An exposed isoleucine, flanked by an aspartate and a second isoleucine, sat on a strand of the target, a fibronectin type-III domain-containing protein from the Bacteroidota/Chlorobiota group. It belonged to a hydrophobic patch edged with charged residues, and the binder modelled against it was a nanobody. All structures and binding outcomes here were computational estimates, and none was measured.

Target: MKSMPVTNVSVTRGDENGEINITWDSLRHAELYVIQYGTGSRGDQKEDVSWKVADIINESNYTIKGLKKSKTYLFRVAAVTAKKQGPWSKTVKKSIDNN

Starting nanobody: QVQLQESGGGLVQAGGSLRLSCAASGGTFSSNFLAWFRQAPGKAREFAAGISLNYGRTDYEDSVKGRFTISRDNAKNTMYLQMNSLKPEDTAVYYCAAVGYDEALVDDPDGLKRYWGKGTQVTVSS

In silico complex, binder last:
């Protein structure tokens, strides 16, 4: 059984300032999901991103809190199966435009 | 290296309660998620309950929701699972698990680490 990347990662504005909602399509056999976010020196260069783990959860949605206004963040998700973490999703970009 | 030790399992009558403990020591992670998994005889291991170290979010498998409560005591570095209204189908080996990344390996697919305790048997009689 091949590990598949998480697809349809969508990032939208959350309920409070500095919050974003992230959702994705669940994968069969995923036990958990790892959500990462970060910033790059140029905002879209993968090699320069300082990734942080937002959370590890068993659902296909999450709210990330405490993001700084006027910054652009990159987001990605990976499924974790019984044996290992699968590949990262495509990176999604979201600017935190509200003060 | 993270080390996990479960305790509190045993034999209980249906409708009864047990409290499992998982003491964690060692290791460094950039972020940790602590969880209880269980494995009934002849079945695959399944997630039962988890608690995020970020924000303290808790998650439960539907079959235990409302009956099981996960918590932690930061001072004791210990996670608990309070199991109420136990049913024979809750009979399983319960494993404590810690999931996280070594901070230096956050970008590496092999940087995710999952550590398991030895498990504690819970048996619920009719």
């Amino acid at each position: 059984m091949k590990s598949m990347p998480v697809t349809n990662v969508s990032v939208t504005r959350g309920d409070e300032n500095g919050e974003i909602n992230i959702t994705w399509d669940s994968l069969r056999h995923a036990e958990l999901y790892v959500i990462q976010y970060g910033t790059g020196s140029r905002g879209d260069q993968k090699e320069d991103v300082s990734w942080k783990v937002a959370d590890i959860i068993n659902e296909s949605n999450y709210t990330i809190k405490g993001l700084k206004k006027s910054k652009t963040y990159l987001f990605r998700v990976a499924a974790v199966t019984a044996k290992k973490q699968g590949p990262w999703s495509k990176t999604v970009k979201k600017s935190i435009d509200n003060n | 290296q993270v080390q996990l030790q479960e305790s509190g399992g045993g034999l209980v009558q249906a409708g009864g309660s047990l409290r499992l403990s998982c003491a964690a020591s060692g290791g460094t992670f950039s972020s940790n998620f602590l969880a209880w998994f269980r494995q009934a005889p002849g079945k695959a291991r399944e997630f039962a309950a988890g608690i995020s170290l970020n924000y303290g979010r808790t998650d439960y498998e539907d079959s235990v929701k409302g009956r099981f409560t996960i918590s932690r005591d930061n001072a004791k570095n210990t996670m608990y699972l309070q199991m109420n209204s136990l049913k024979p189908e809750d009979t399983a080996v319960y494993y404590c698990a810690a999931v996280g990344y070594d901070e230096a390996l956050v970008d590496d697919p092999d940087g995710l680490k999952r550590y398991w305790g030895k498990g504690t048997q819970v048996t619920v009689s009719s």

With each chain numbered sequentially, that isoleucine was target I56. Each design was made from, and compared with, the best so far, the incumbent.

## Design 1

F33D+D107L was expected to be a much weaker binder than the start, and could not be placed reliably. In CDR1, F33 had covered target L32 and I56, while D107 in CDR3 lay against target W51. A carboxylate probably suited the hydrophobic patch poorly, though neither mutation was tested alone.

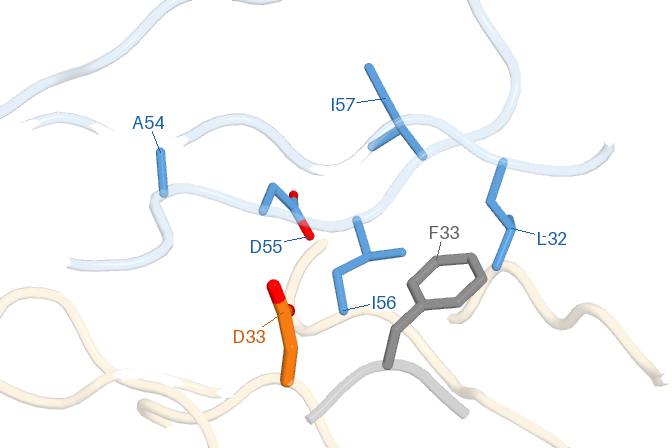
F33D near target L32 and I56, with the old side chain gray, the new one orange and target residues blue. Throughout, dashed lines are the polar contacts of just the one model drawn; only those that persist from model to model count as bonds in the text.

## Design 2

The CDR2 pair S52K+N54W also gave a much weaker predicted binder. S52 had hydrogen-bonded to target D55, and N54 to the backbone of target A54. No dependable pose emerged, perhaps because two bulky replacements crowded this strand.

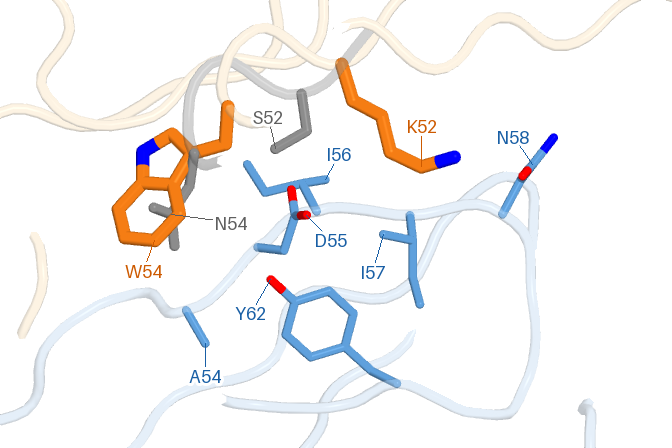
S52K+N54W beside target A54, D55 and Y62.

## Design 3

R57F+D107I was expected to bind more weakly. R57 in CDR2 had formed a salt bridge with target E59 and leaned on target I57 and Y62, while D107 touched target W51. Phenylalanine could not keep the ion pair, but the model was too uncertain to show new contacts.

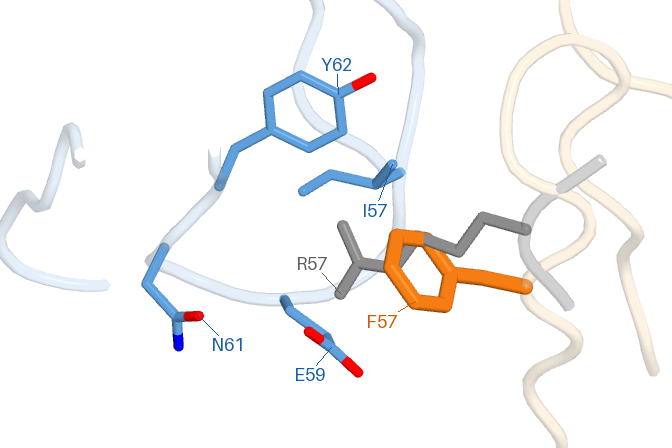
R57F among target I57, E59 and Y62.

## Design 4

With S31G+L112R, predicted binding fell sharply. S31 in CDR1 had no steady partner, whereas L112 in CDR3 rested on target V80. Either a charge against that valine or a more flexible CDR1 might explain why the complex became ill defined.

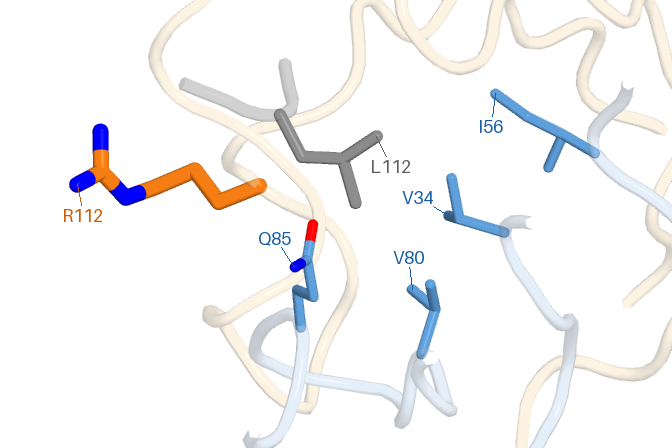
L112R laid onto the earlier pose, near target V34, V80 and Q85.

## Design 5

A much weaker binder was expected from Y101Q+R114N, both in CDR3. Y101 had covered target V34 and V53 and hydrogen-bonded to target Q85. R114 had reached the target's E31, V80 and T81 backbone. Losing both a ring and the salt bridge to E31 plausibly left too little to settle the pose.

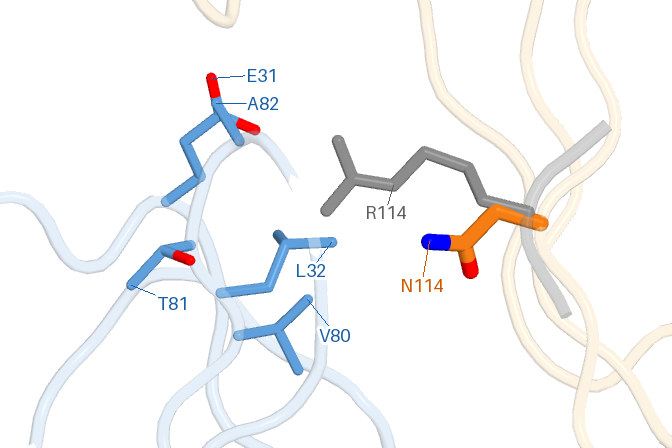
R114N laid onto the earlier pose, near target E31, V80 and T81.

## Design 6

N54W alone left predicted binding about the same and was not kept. The indole met target V53 in place of the hydrogen bond to target A54, while binder Y55, R57 and D59 each lost some packing. This tolerance pointed to S52K, alone or in combination, as the trouble in design 2.

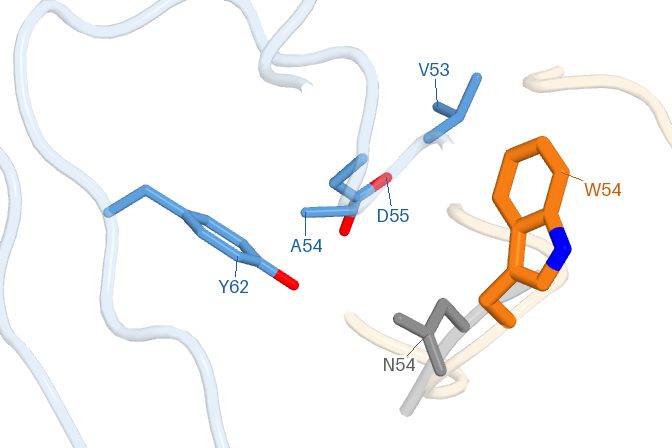
N54W beside target V53, A54 and D55.

## Design 7

S31N+Y101R was expected to be a weaker binder. S31 had no stable contact to lose, so I suspected that arginine replaced the ring poorly over target V34 and V53. With paired mutations and no trustworthy pose, that remained an inference.

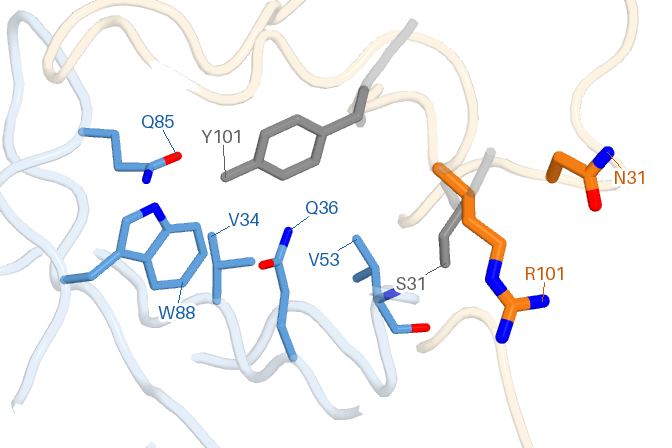
Y101R+S31N laid onto the earlier pose, with target V34, V53 and Q85.

## Design 8

F33Y+D59Y was expected to be a much stronger binder and became the incumbent. Y33 still covered target L32 and I56. In CDR2, D59 had sat close to the like charge of target E59; Y59 instead lay along target N58 and E59, hydrogen-bonding to E59 and the N58 backbone. Relief of that repulsion probably helped.

Nearby, binder N54 gained hydrogen bonds to target D55 and Y62, and binder Y55 to the target T63 backbone, while binder F47 and S52 lost their contacts.

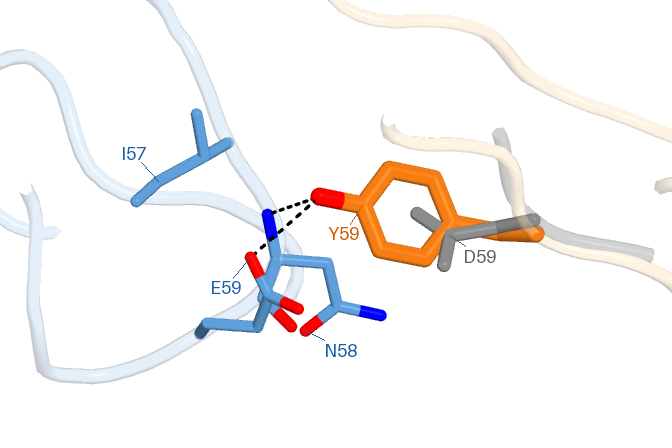
D59Y by target I57, N58 and E59, with the old binder laid onto the new pose.

## Design 9

Y33F+Y101V gave a far weaker predicted binder than the new incumbent, with no reliable placement. Phenylalanine had already covered target L32 and I56 at the start. Valine, however, probably could not span target V34, V53 and W88 as Y101 had, and lacked a hydroxyl for target Q85. The reversion may also have cost something.

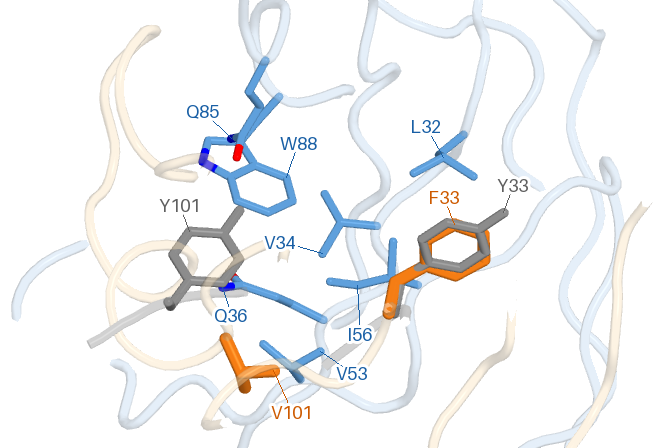
Y101V+Y33F with target L32, V34, V53, I56 and W88.

## Design 10

The CDR3 pair V106T+D107N gave a stronger predicted binder and was carried forward. T106 kept the backbone hydrogen bond to target Q36 and added one to the backbone of target W51. D107 had by now held a salt bridge to target R76 and a backbone hydrogen bond to target W88; N107 lay against W51 instead. Binder L53 also settled onto target D55 and I56, so the gain could not be assigned to one contact.

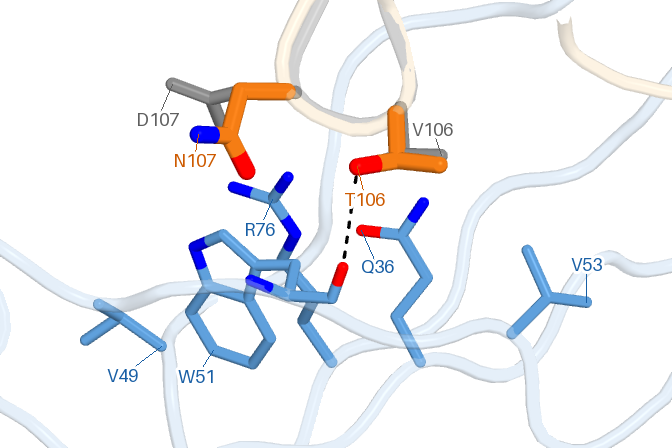
V106T+D107N near target Q36, W51 and R76.

## Design 11

Y33E+Y55P was expected to bind far more weakly. It removed the rings lying on target L32 and I56 and, from CDR2, on target Y62 and K65, leaving the pose unresolved. As in design 1, an acid at position 33 probably suited the patch badly, and proline may have distorted CDR2.

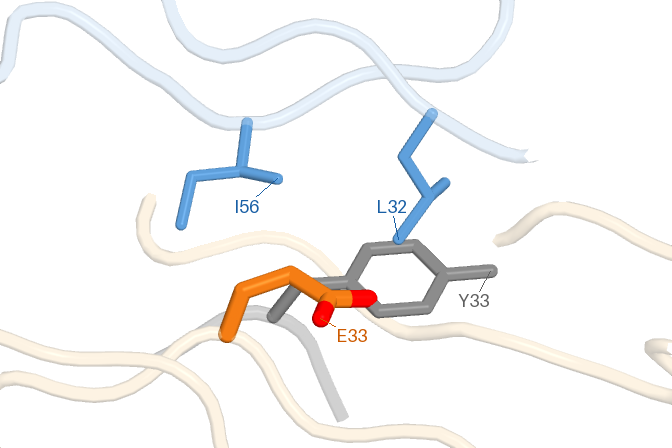
Y33E beside target L32 and I56.

## Design 12

For L53Y+Y101K, the prediction was again a much weaker binder, with no credible pose. A tyrosine may have been too large where L53 in CDR2 met target D55 and I56, and lysine was probably a poor substitute for the ring over target V34 and V53.

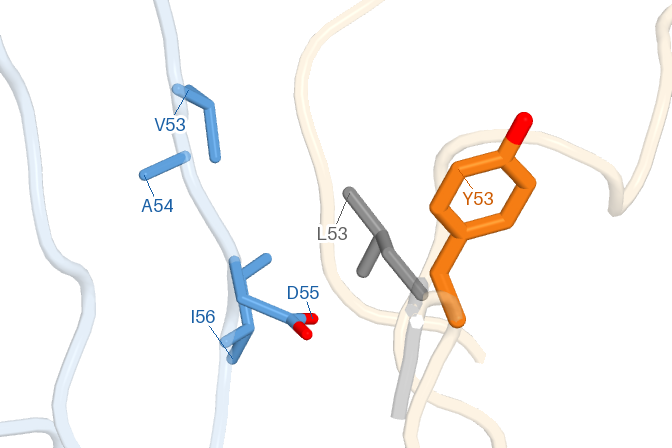
L53Y along target A54, D55 and I56.

## Design 13

R57H+P109H was expected to be a weaker binder. H57 stayed on target Y62 but lost the salt bridge to target E59. In CDR3, P109 had only grazed target Q85 and W88, and H109 met target P87. Binder N54 and T106 also lost hydrogen bonds, suggesting that both loops had shifted.

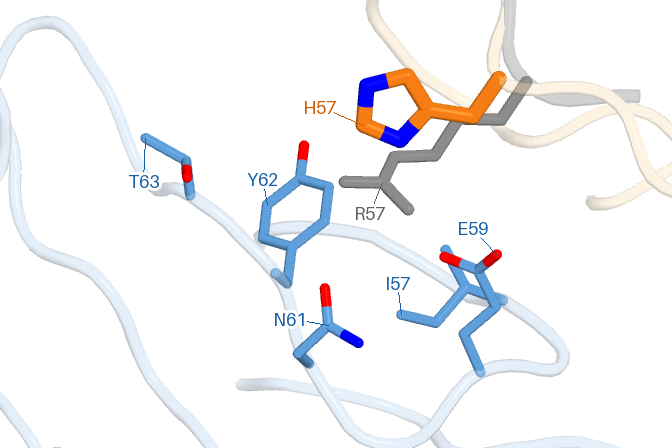
R57H near target E59 and Y62.

## Design 14

R57H+R114H came out roughly level in predicted binding, and the incumbent stayed. The salt bridges to target E59 and E31 both disappeared. H57 only brushed the target, while H114 lay against target K83 and hydrogen-bonded to its backbone. Either the bridges mattered little or the new contact compensated.

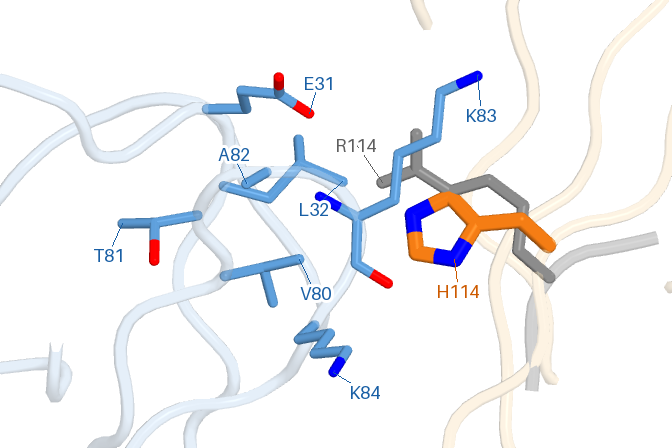
R114H near target E31, A82 and K83.

## Design 15

R114Y was expected to be a stronger binder and became the incumbent. Tyrosine exchanged the salt bridge with target E31 for a hydrogen bond and rested on target V80 and K83. The ring apparently suited their aliphatic carbons while still offering E31 a polar partner. Elsewhere, binder Y33 gained a hydrogen bond to target N58 and R57 to the target N61 backbone, while binder N54 and Y59 lost some.

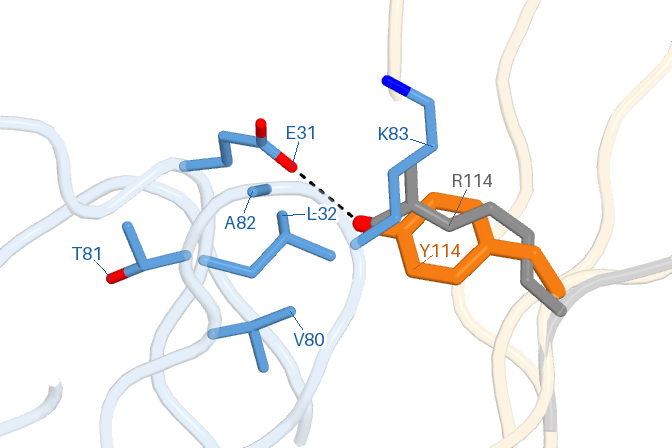
R114Y among target E31, V80 and K83.

## Design 16

N54K+L112V produced a much weaker predicted binder. V112 kept the leucine's contacts with target V80 and Q85, but K54 lost the hydrogen bonds to target A54 and D55, and binder L53 released D55 too. That suggested damage mainly in CDR2, perhaps specific to lysine, since tryptophan had been tolerated earlier.

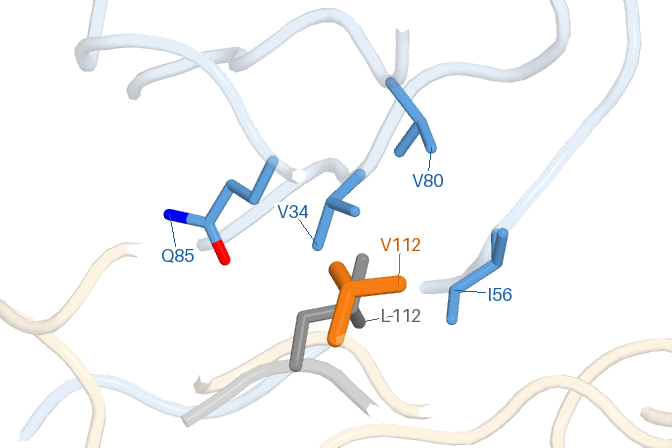
L112V beside target V80 and Q85.

## Design 17

T106S made little difference to expected binding and was not adopted. Serine only skimmed target Q36, without threonine's hydrogen bonds to target Q36 and W51. The contacts did not explain so mild a result, unless those bonds contributed little.

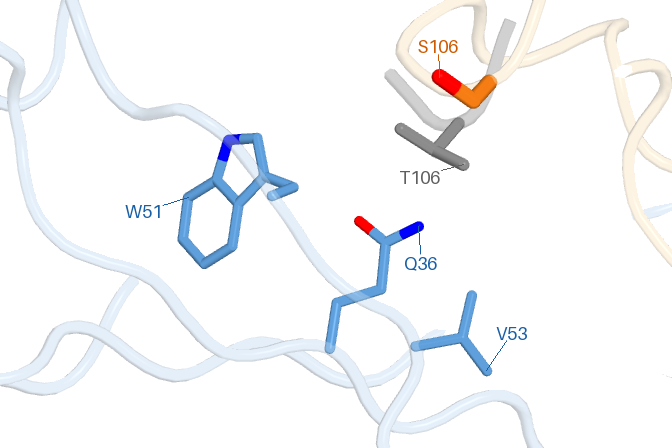
T106S near target Q36 and W51.

## Design 18

The reversion Y59D was expected to be a much weaker binder. Tyrosine had spread across target I57, N58 and E59; aspartate kept only the packing with N58 and again faced the negative E59. Binder Y33 also lost hold of N58. This isolated position 59 as important, without separating lost packing from repulsion.

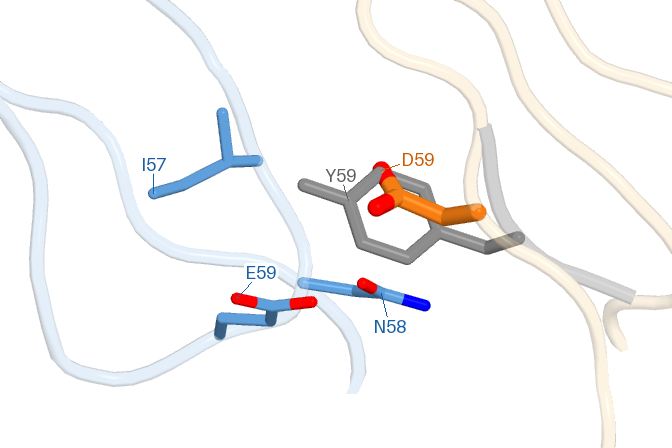
Y59D beside target I57, N58 and E59.

## What the target wanted

The best was design 15, carrying F33Y+D59Y+V106T+D107N+R114Y. It had a confidently modelled interface and was expected to be a much stronger binder than the start.

Final nanobody: QVQLQESGGGLVQAGGSLRLSCAASGGTFSSNYLAWFRQAPGKAREFAAGISLNYGRTYYEDSVKGRFTISRDNAKNTMYLQMNSLKPEDTAVYYCAAVGYDEALTNDPDGLKYYWGKGTQVTVSS

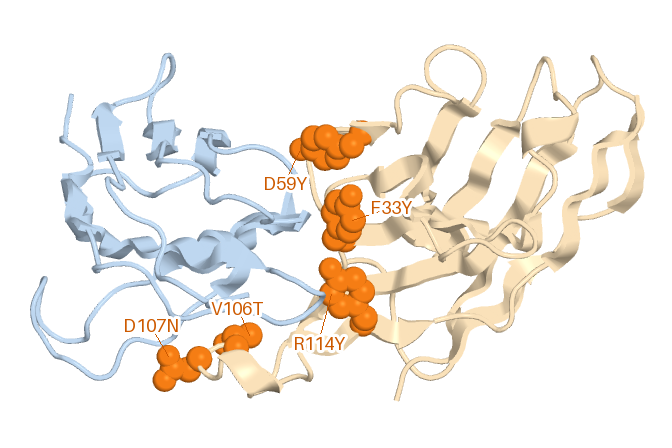
The final complex, with the target pale blue, the binder pale orange and side chains that differ from the start as orange spheres.

The predictions favored tyrosines that could cover nonpolar surface beside polar groups. The clearest evidence was for binder Y59 against target I57 to E59, and binder Y114 among target E31, V80 and K83. Paired mutations also supported rings at binder position 33, over target L32 and I56, and at 101, over target V34 and V53. Small, neutral polar residues suited binder positions 106 and 107, and CDR2 appeared best kept close along target A54 to I56.

The clearest thing to avoid was an acid at binder position 59. Designs placing charge at binder positions 33, 52, 54, 101 or 112 were also predicted to bind more weakly, though each carried a second mutation.